A tryptophan on one of the helices was the most distinctive residue of the binding site, which also held phenylalanines, a tyrosine and several charged side chains. The target was a DUF4145 domain-containing protein, possibly a single domain of it, and the binder was a 65-residue minibinder with three helices. All structures and changes in binding described here came from computation, and none was measured.

Target sequence: MLVKAKYSDWGNAYVNVSVTDICPNCGRGIEPIVKDTSFYKDDSSHILFLTLFCNACKHAWVDSFDYDSDYASAWPKHWHQYREIPTDLPKELQSLSAQGTRTYIQAIQAEIDGYDTLVGIGLRKALEFFLKDFLILTNPDNKEDIQEKQLGKVITNYIQEPSLLSLARATTWLGNDETHYVRKHTDQDLQDLKKFLKATIRFLEYQLTIIDAHEFVNRPKKS

Starting binder: MSFLKGMSDEEKRELLSEMIDGQKSTLDNIDEIKKSDSPDKEEMLENLEEILEVIAEVIRSILSA

Here is the predicted structure of the unmutated complex.
Amino acid sequence: MLVKAKYSDWGNAYVNVSVTDICPNCGRGIEPIVKDTSFYKDDSSHILFLTLFCNACKHAWVDSFDYDSDYASAWPKHWHQYREIPTDLPKELQSLSAQGTRTYIQAIQAEIDGYDTLVGIGLRKALEFFLKDFLILTNPDNKEDIQEKQLGKVITNYIQEPSLLSLARATTWLGNDETHYVRKHTDQDLQDLKKFLKATIRFLEYQLTIIDAHEFVNRPKKS
Amino acid sequence: MSFLKGMSDEEKRELLSEMIDGQKSTLDNIDEIKKSDSPDKEEMLENLEEILEVIAEVIRSILSA
Repeated sequence: MLVKAKYSDWGNAYVNVSVTDICPNCGRGIEPIVKDTSFYKDDSSHILFLTLFCNACKHAWVDSFDYDSDYASAWPKHWHQYREIPTDLPKELQSLSAQGTRTYIQAIQAEIDGYDTLVGIGLRKALEFFLKDFLILTNPDNKEDIQEKQLGKVITNYIQEPSLLSLARATTWLGNDETHYVRKHTDQDLQDLKKFLKATIRFLEYQLTIIDAHEFVNRPKKS
Repeated sequence: MSFLKGMSDEEKRELLSEMIDGQKSTLDNIDEIKKSDSPDKEEMLENLEEILEVIAEVIRSILSA
């Protein structure tokens, strides 16, 4: 729906803004109340931020709009169209484990969306894919066994390197399905899981770099 | 680290032993990379030092629990 919002650097100019008619909190059809207007502007961007209010459930939120100065109008900036979250995963690990990468991105999205119970599950599953895909690379004759076994058994049976073993074991204590049914998942437990996952990713990156260097002796660089 | 609260003394001892072994291995890897001519040397050392920091944090947490 179109509403007038107060926007000017010079006083009482108005902009016609296309706003939602559905409350993002209660799902009711509403006419949102504009409580405030702010902006960001640079050489390539002119974005309005509207503080909107649902009179039905008393929820307030901020929406972003692309401003068109030629027509004194603004249209929703579709942040949701760009749900591909930038990831800090190394490219070598992404190439090794497409399933681990996809699961990791989904877990980060679940955290952004406030699905706290799902974040830890998703991160543990991403770790399982990363570890299993690495162990398949280094143990190709055992591929089917590694794929079928639970993570805890794969760690026990296939990880010999003490640095990787220690990190994988620590992650197991953070709520692996083979230990106690539930340790309460607190914000601190999730932060600890993220630390171990990040450290495991760094170790796998280090090992992949070594593996590529050994193969490079007789081949062009793959990175 | 809060996950230590539910661990038995035996479980903590086993984890501590594994963390110490991981720490020794990480330090050995750091020493080997420092001696190498790898073009990726600085990146690998940064990764190993981050790993070492996490292992050290777990060890400190176990010893203070």

Each step applied mutations to the reference, the best design up to that point, and was compared with it. Mutations always refer to the binder.

## Step 1: M1L+E11V

M1L+E11V was predicted to underperform the reference by a wide margin and was dropped. In the binder's opening loop, Met1 had rested against the target's Asp192 and Phe196, whereas leucine only grazed these and Lys195. On helix 2, valine lost the contact that Glu11 had made with the target's Trp173. Both replacements may have lacked reach, but their effects could not be separated.

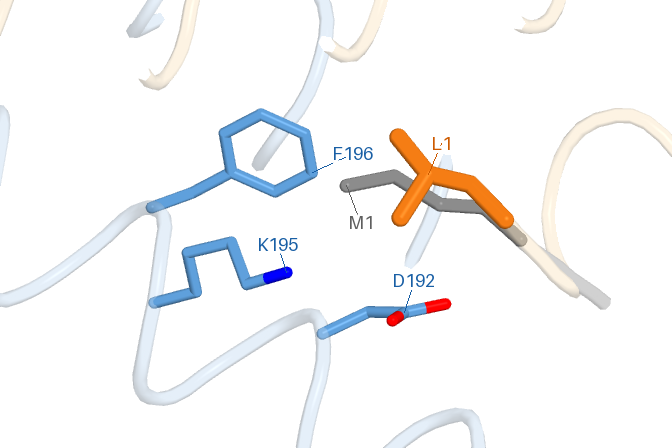
M1L with the target's Asp192, Lys195 and Phe196, showing the old side chain in gray, the new one in orange and target residues in blue. In every panel, a dashed line is a polar contact in that particular model; only those that persist from model to model count as bonds in the text.

## Step 2: F3M+M7K

With F3M+M7K, the complex was predicted to form less readily, and the reference stayed. Phe3, on binder helix 1, had lain against the target's Trp173, Leu174 and Phe196. Methionine kept these neighbours and added Ala170, while lysine at loop position 7 still met Trp173. Losing a rigid ring or putting a charge beside this hydrophobic patch could have been responsible.

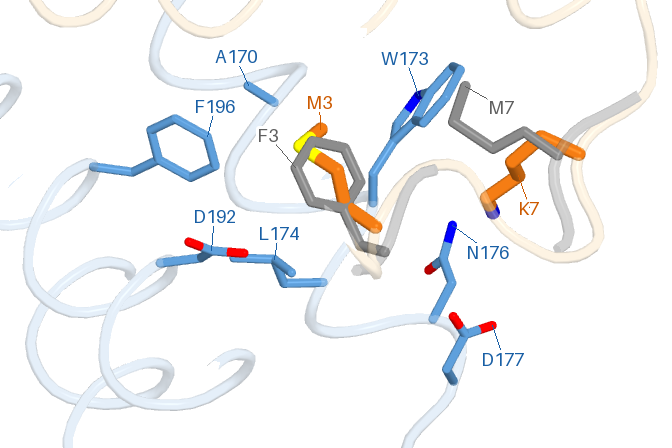
F3M+M7K among target residues including Ala170, Trp173, Leu174 and Phe196.

## Step 3: E57D

Predicted binding was preserved under E57D, which left the reference in place. Glu57, on binder helix 3, had both leaned on the target's Lys195 and formed a salt bridge with it. The shorter aspartate kept only the salt bridge, suggesting that charge mattered more than length.

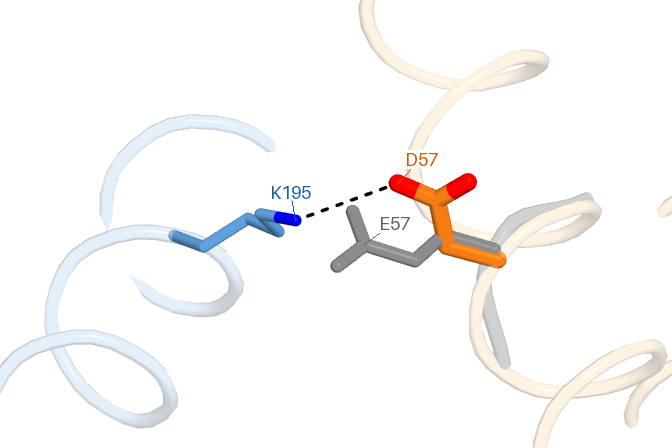
E57D beside the target's Lys195.

## Step 4: L48G+I51L

L48G+I51L fell far short of the reference in the prediction and was discarded. On binder helix 3, Leu48 had contacted the target's Tyr206, and Ile51 had sat against Ala199, Arg202 and Phe203. The variant could not be placed reliably on the target. Glycine removes a side chain and tends to weaken helices, and leucine branches differently from isoleucine, so either could have spoiled the fit.

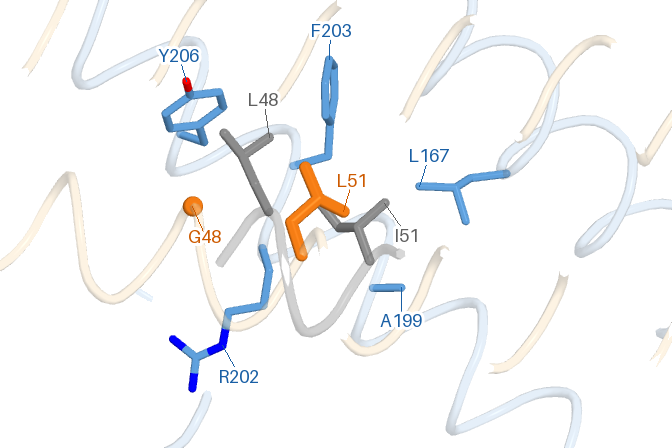
L48G+I51L with the target's Ala199, Arg202, Phe203 and Tyr206.

## Step 5: E18L+L48I

Upon E18L+L48I, the modelled complex formed less readily, so neither mutation was kept. Glu18, on binder helix 2, had formed a salt bridge with the target's Arg169. Leucine gave that up while touching Leu165, Ser166, Arg169 and Trp173, and Ile48 remained against Tyr206. The binder's Glu14 also replaced Glu11 on Trp173. Wider contact at position 18 did not rescue the pair, although the cost might have come from Ile48.

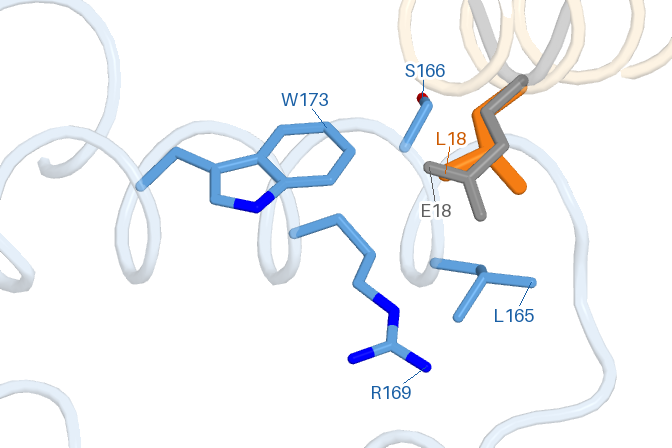
E18L with the target's Leu165, Ser166, Arg169 and Trp173.

## Step 6: T26S

T26S impaired predicted binding and was set aside. Thr26, on binder helix 2, had been hydrogen-bonded to the target's Ser163 both through a side chain and through the backbone. Serine kept the former link but lost the latter. Threonine's methyl group probably helped hold the local geometry.

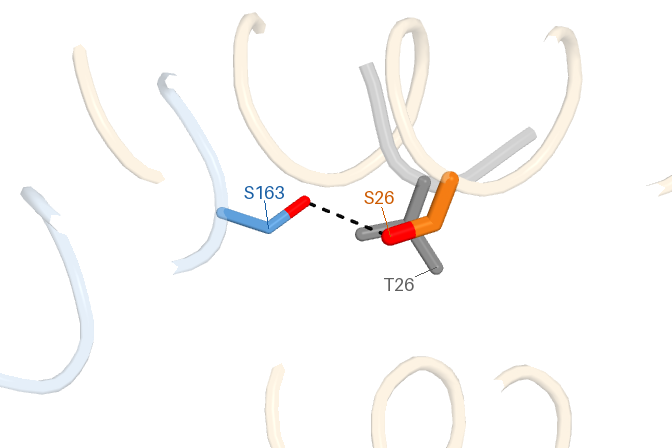
T26S next to the target's Ser163.

## Step 7: M7I+G22R

M7I+G22R was computed to perform far below the reference and was rejected. The binder's Met7 had touched the target's Trp173, and Gly22 on helix 2 had made a backbone hydrogen bond with Ser163. No dependable binding arrangement emerged. Glycine allows helices to approach closely, so a clash from arginine was plausible, though M7I may have contributed.

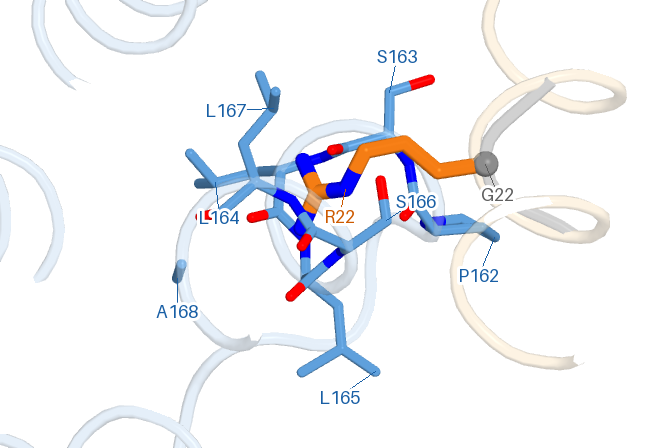
G22R laid onto the earlier design's pose, with the target's Pro162 to Ala168.

## Step 8: N47L

With N47L, the complex was expected to form far less readily, and the reference held. Asn47, on binder helix 3, had rested on the target's Arg202 and hydrogen-bonded to Glu205. Leucine touched both, plus Tyr206, but could not make that bond. The binder also lost the packing of Glu50 on Arg202 and of Ile51 on Ala199, suggesting that leucine's bulk disturbed how the helix sat.

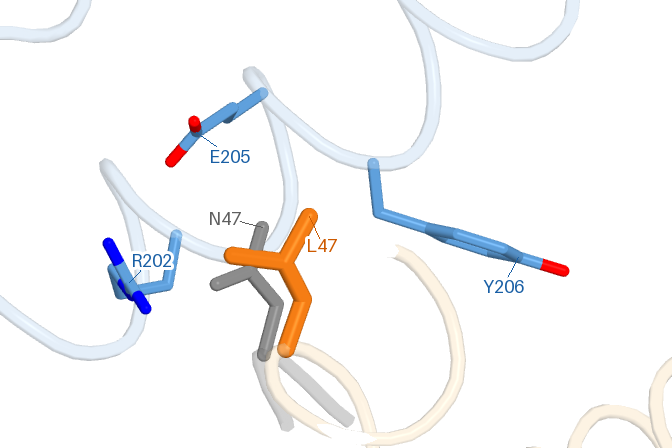
N47L with the target's Arg202, Glu205 and Tyr206.

## Step 9: E50Q+I55R

Predicted binding was severely impaired under E50Q+I55R, and the pair was abandoned. On binder helix 3, Glu50 had formed salt bridges with the target's Lys198 and Arg202, while Ile55 had only brushed Ser166 and Leu167. The variant's position on the target was uncertain. Glutamine removed a complementary charge and arginine brought a large, charged group near a leucine, so both were suspects.

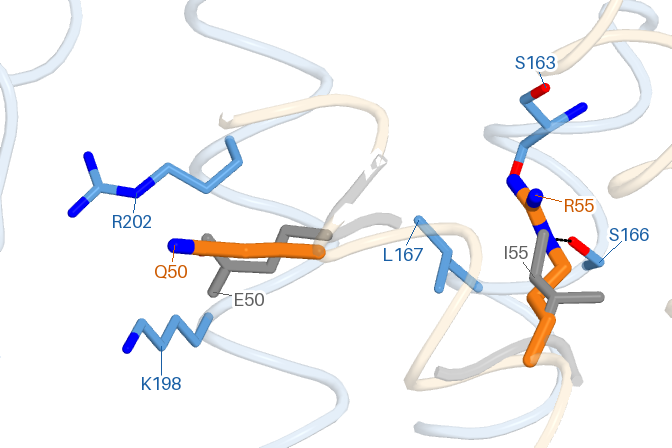
E50Q+I55R with the target's Ser166, Leu167, Lys198 and Arg202.

## Step 10: M44Y

M44Y greatly underperformed the reference in the model and was not retained. Met44, on binder helix 3, had lain against the target's Tyr206 and Thr209, and tyrosine did the same. However, the binder's Asp40 came away from Thr209, and Glu50 stopped packing on Arg202. The stiff ring may have displaced neighbours that flexible methionine accommodated.

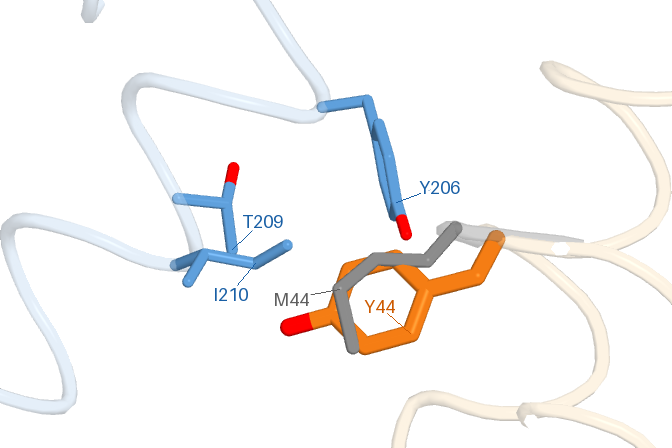
M44Y with the target's Tyr206, Thr209 and Ile210.

## Step 11: E57I

Upon E57I, the predicted complex formed less readily, leaving the reference unchanged. Isoleucine lost the salt bridge to the target's Lys195 and made no lasting target contact, and the binder's Glu50 again lost its packing on Arg202. Together with the tolerated aspartate, this pointed to a preference for negative charge at position 57.

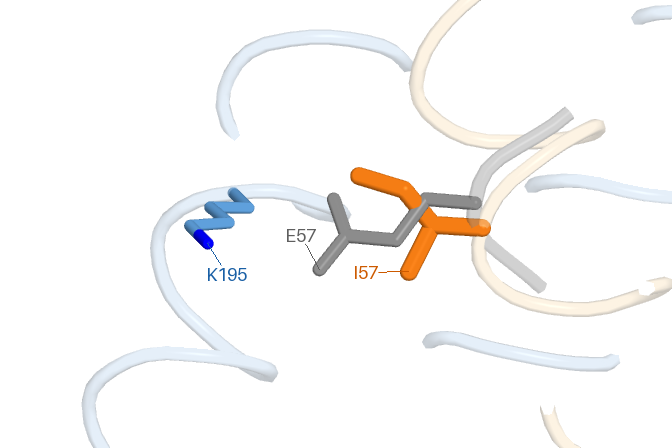
E57I beside the target's Lys195.

## Step 12: E18Y

E18Y greatly improved predicted binding and became the reference. Tyrosine gave up the salt bridge to the target's Arg169 but stayed against that residue and extended to Leu165 and Ser166. An aromatic ring can cover nonpolar surface and lie favorably along an arginine. That might explain the difference from leucine in step 5, although L48I clouded the comparison.

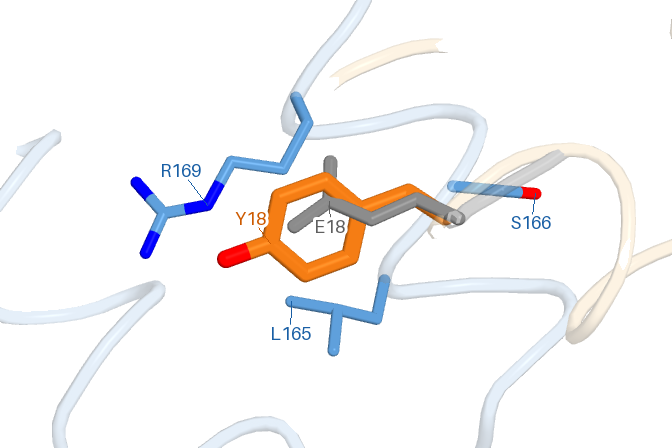
E18Y with the target's Leu165, Ser166 and Arg169.

## Step 13: S2P+N47A

S2P+N47A was predicted to outperform the E18Y reference and replaced it. At the start of binder helix 1, Ser2 had hydrogen-bonded to the target's Asp189 and, through the backbone, Asp192. Proline, which suits the first turn of a helix, instead rested against His185 and Gln188.

Ala47 stayed on the target's Arg202 without the hydrogen bond to Glu205. The binder's Glu46 gained a salt bridge to Arg202, and its Glu43 no longer sat near the like-charged Glu205. Neither mutation could be credited alone, but the result suggested that leucine's bulk, more than the lost bond, had been the problem in step 8.

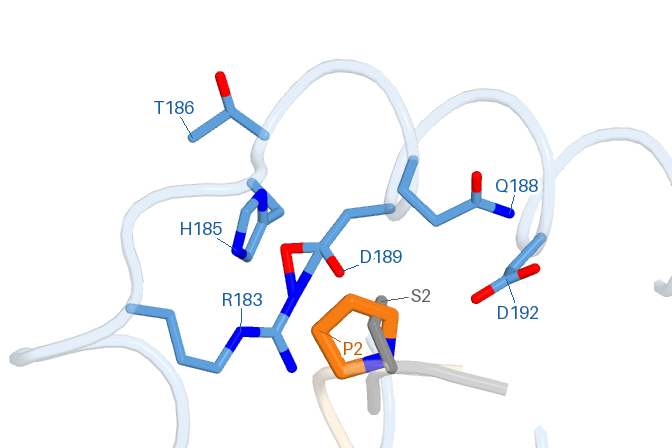
S2P with the target's His185, Gln188, Asp189 and Asp192.

## Step 14: E32A+V58I

With E32A+V58I, the complex was computed to form about as readily, so the reference was kept. Position 32, on binder helix 2, had no consistent target contact before or after. On helix 3, isoleucine met the target's Phe196 as Val58 had. A new hydrogen bond from the binder's Asn29 to Tyr206 brought no evident net gain.

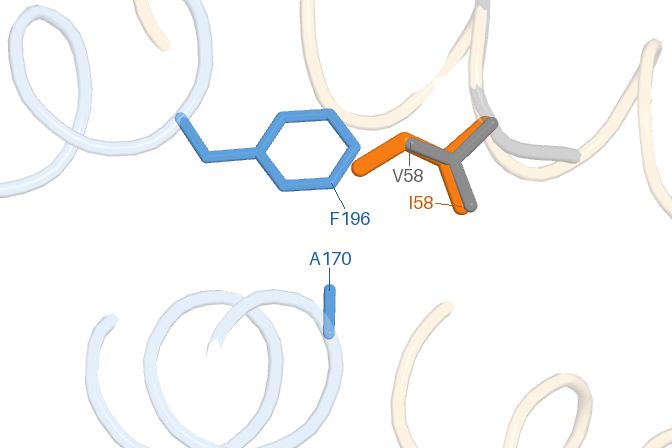
V58I with the target's Ala170 and Phe196.

## Step 15: Y18W+L48I

Y18W+L48I sharply impaired predicted binding and was not adopted. The binder's Tyr18 had covered the target's Leu165, Ser166 and Arg169, and Leu48 had met Tyr206, but the variant yielded no trustworthy placement. Tryptophan may have been too large. L48I had also been part of the decline in step 5, so its role remained open.

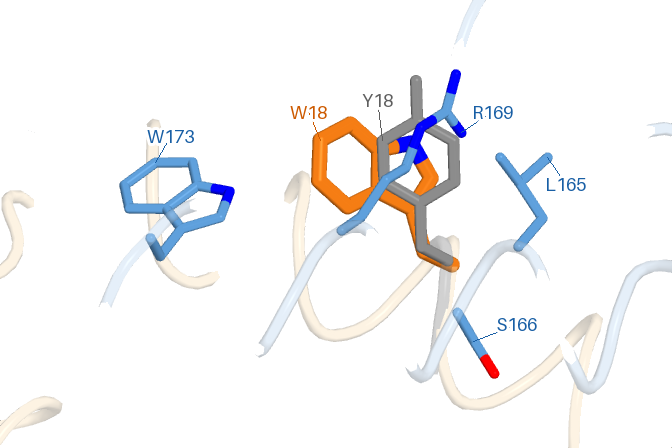
Y18W with the target's Leu165, Ser166, Arg169 and Trp173.

## The final design

The best design carried S2P+E18Y+N47A. It was predicted to bind far better than the starting design, with a confidently modelled interface.

Final binder: MPFLKGMSDEEKRELLSYMIDGQKSTLDNIDEIKKSDSPDKEEMLEALEEILEVIAEVIRSILSA

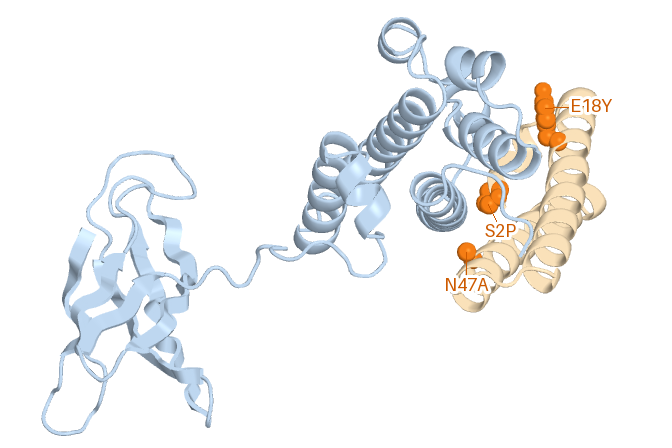
The whole final complex, with the target in pale blue, the binder in pale orange and side chains that differ from the start as orange spheres.

## What the target favored

The predictions favored hydrophobic cover over the target's Trp173 and Phe196, supplied by the binder's Met1, Phe3, Met7, Leu15, Val54 and Val58, with Ile51 and Leu48 continuing it toward Phe203 and Tyr206. Tyrosine at binder position 18, against Leu165, Ser166 and Arg169, gave the clearest gain.

Near the target's Ser163, they favored threonine at binder position 26 and probably glycine at 22. Helix 3 did best with flexible methionine at 44 and small alanine at 47, the latter tested only alongside Pro2. Acidic residues suited the target's basic side chains, with Glu46 and Glu50 facing Arg202 and glutamate or aspartate at 57 facing Lys195.

The clearest changes to avoid were tyrosine at 44, leucine at 47, serine at 26 and loss of the charge at 57. Arginine at 22 or 55, tryptophan at 18 and replacements of Leu48 appeared only in unfavorable pairs, so the evidence against them was less direct.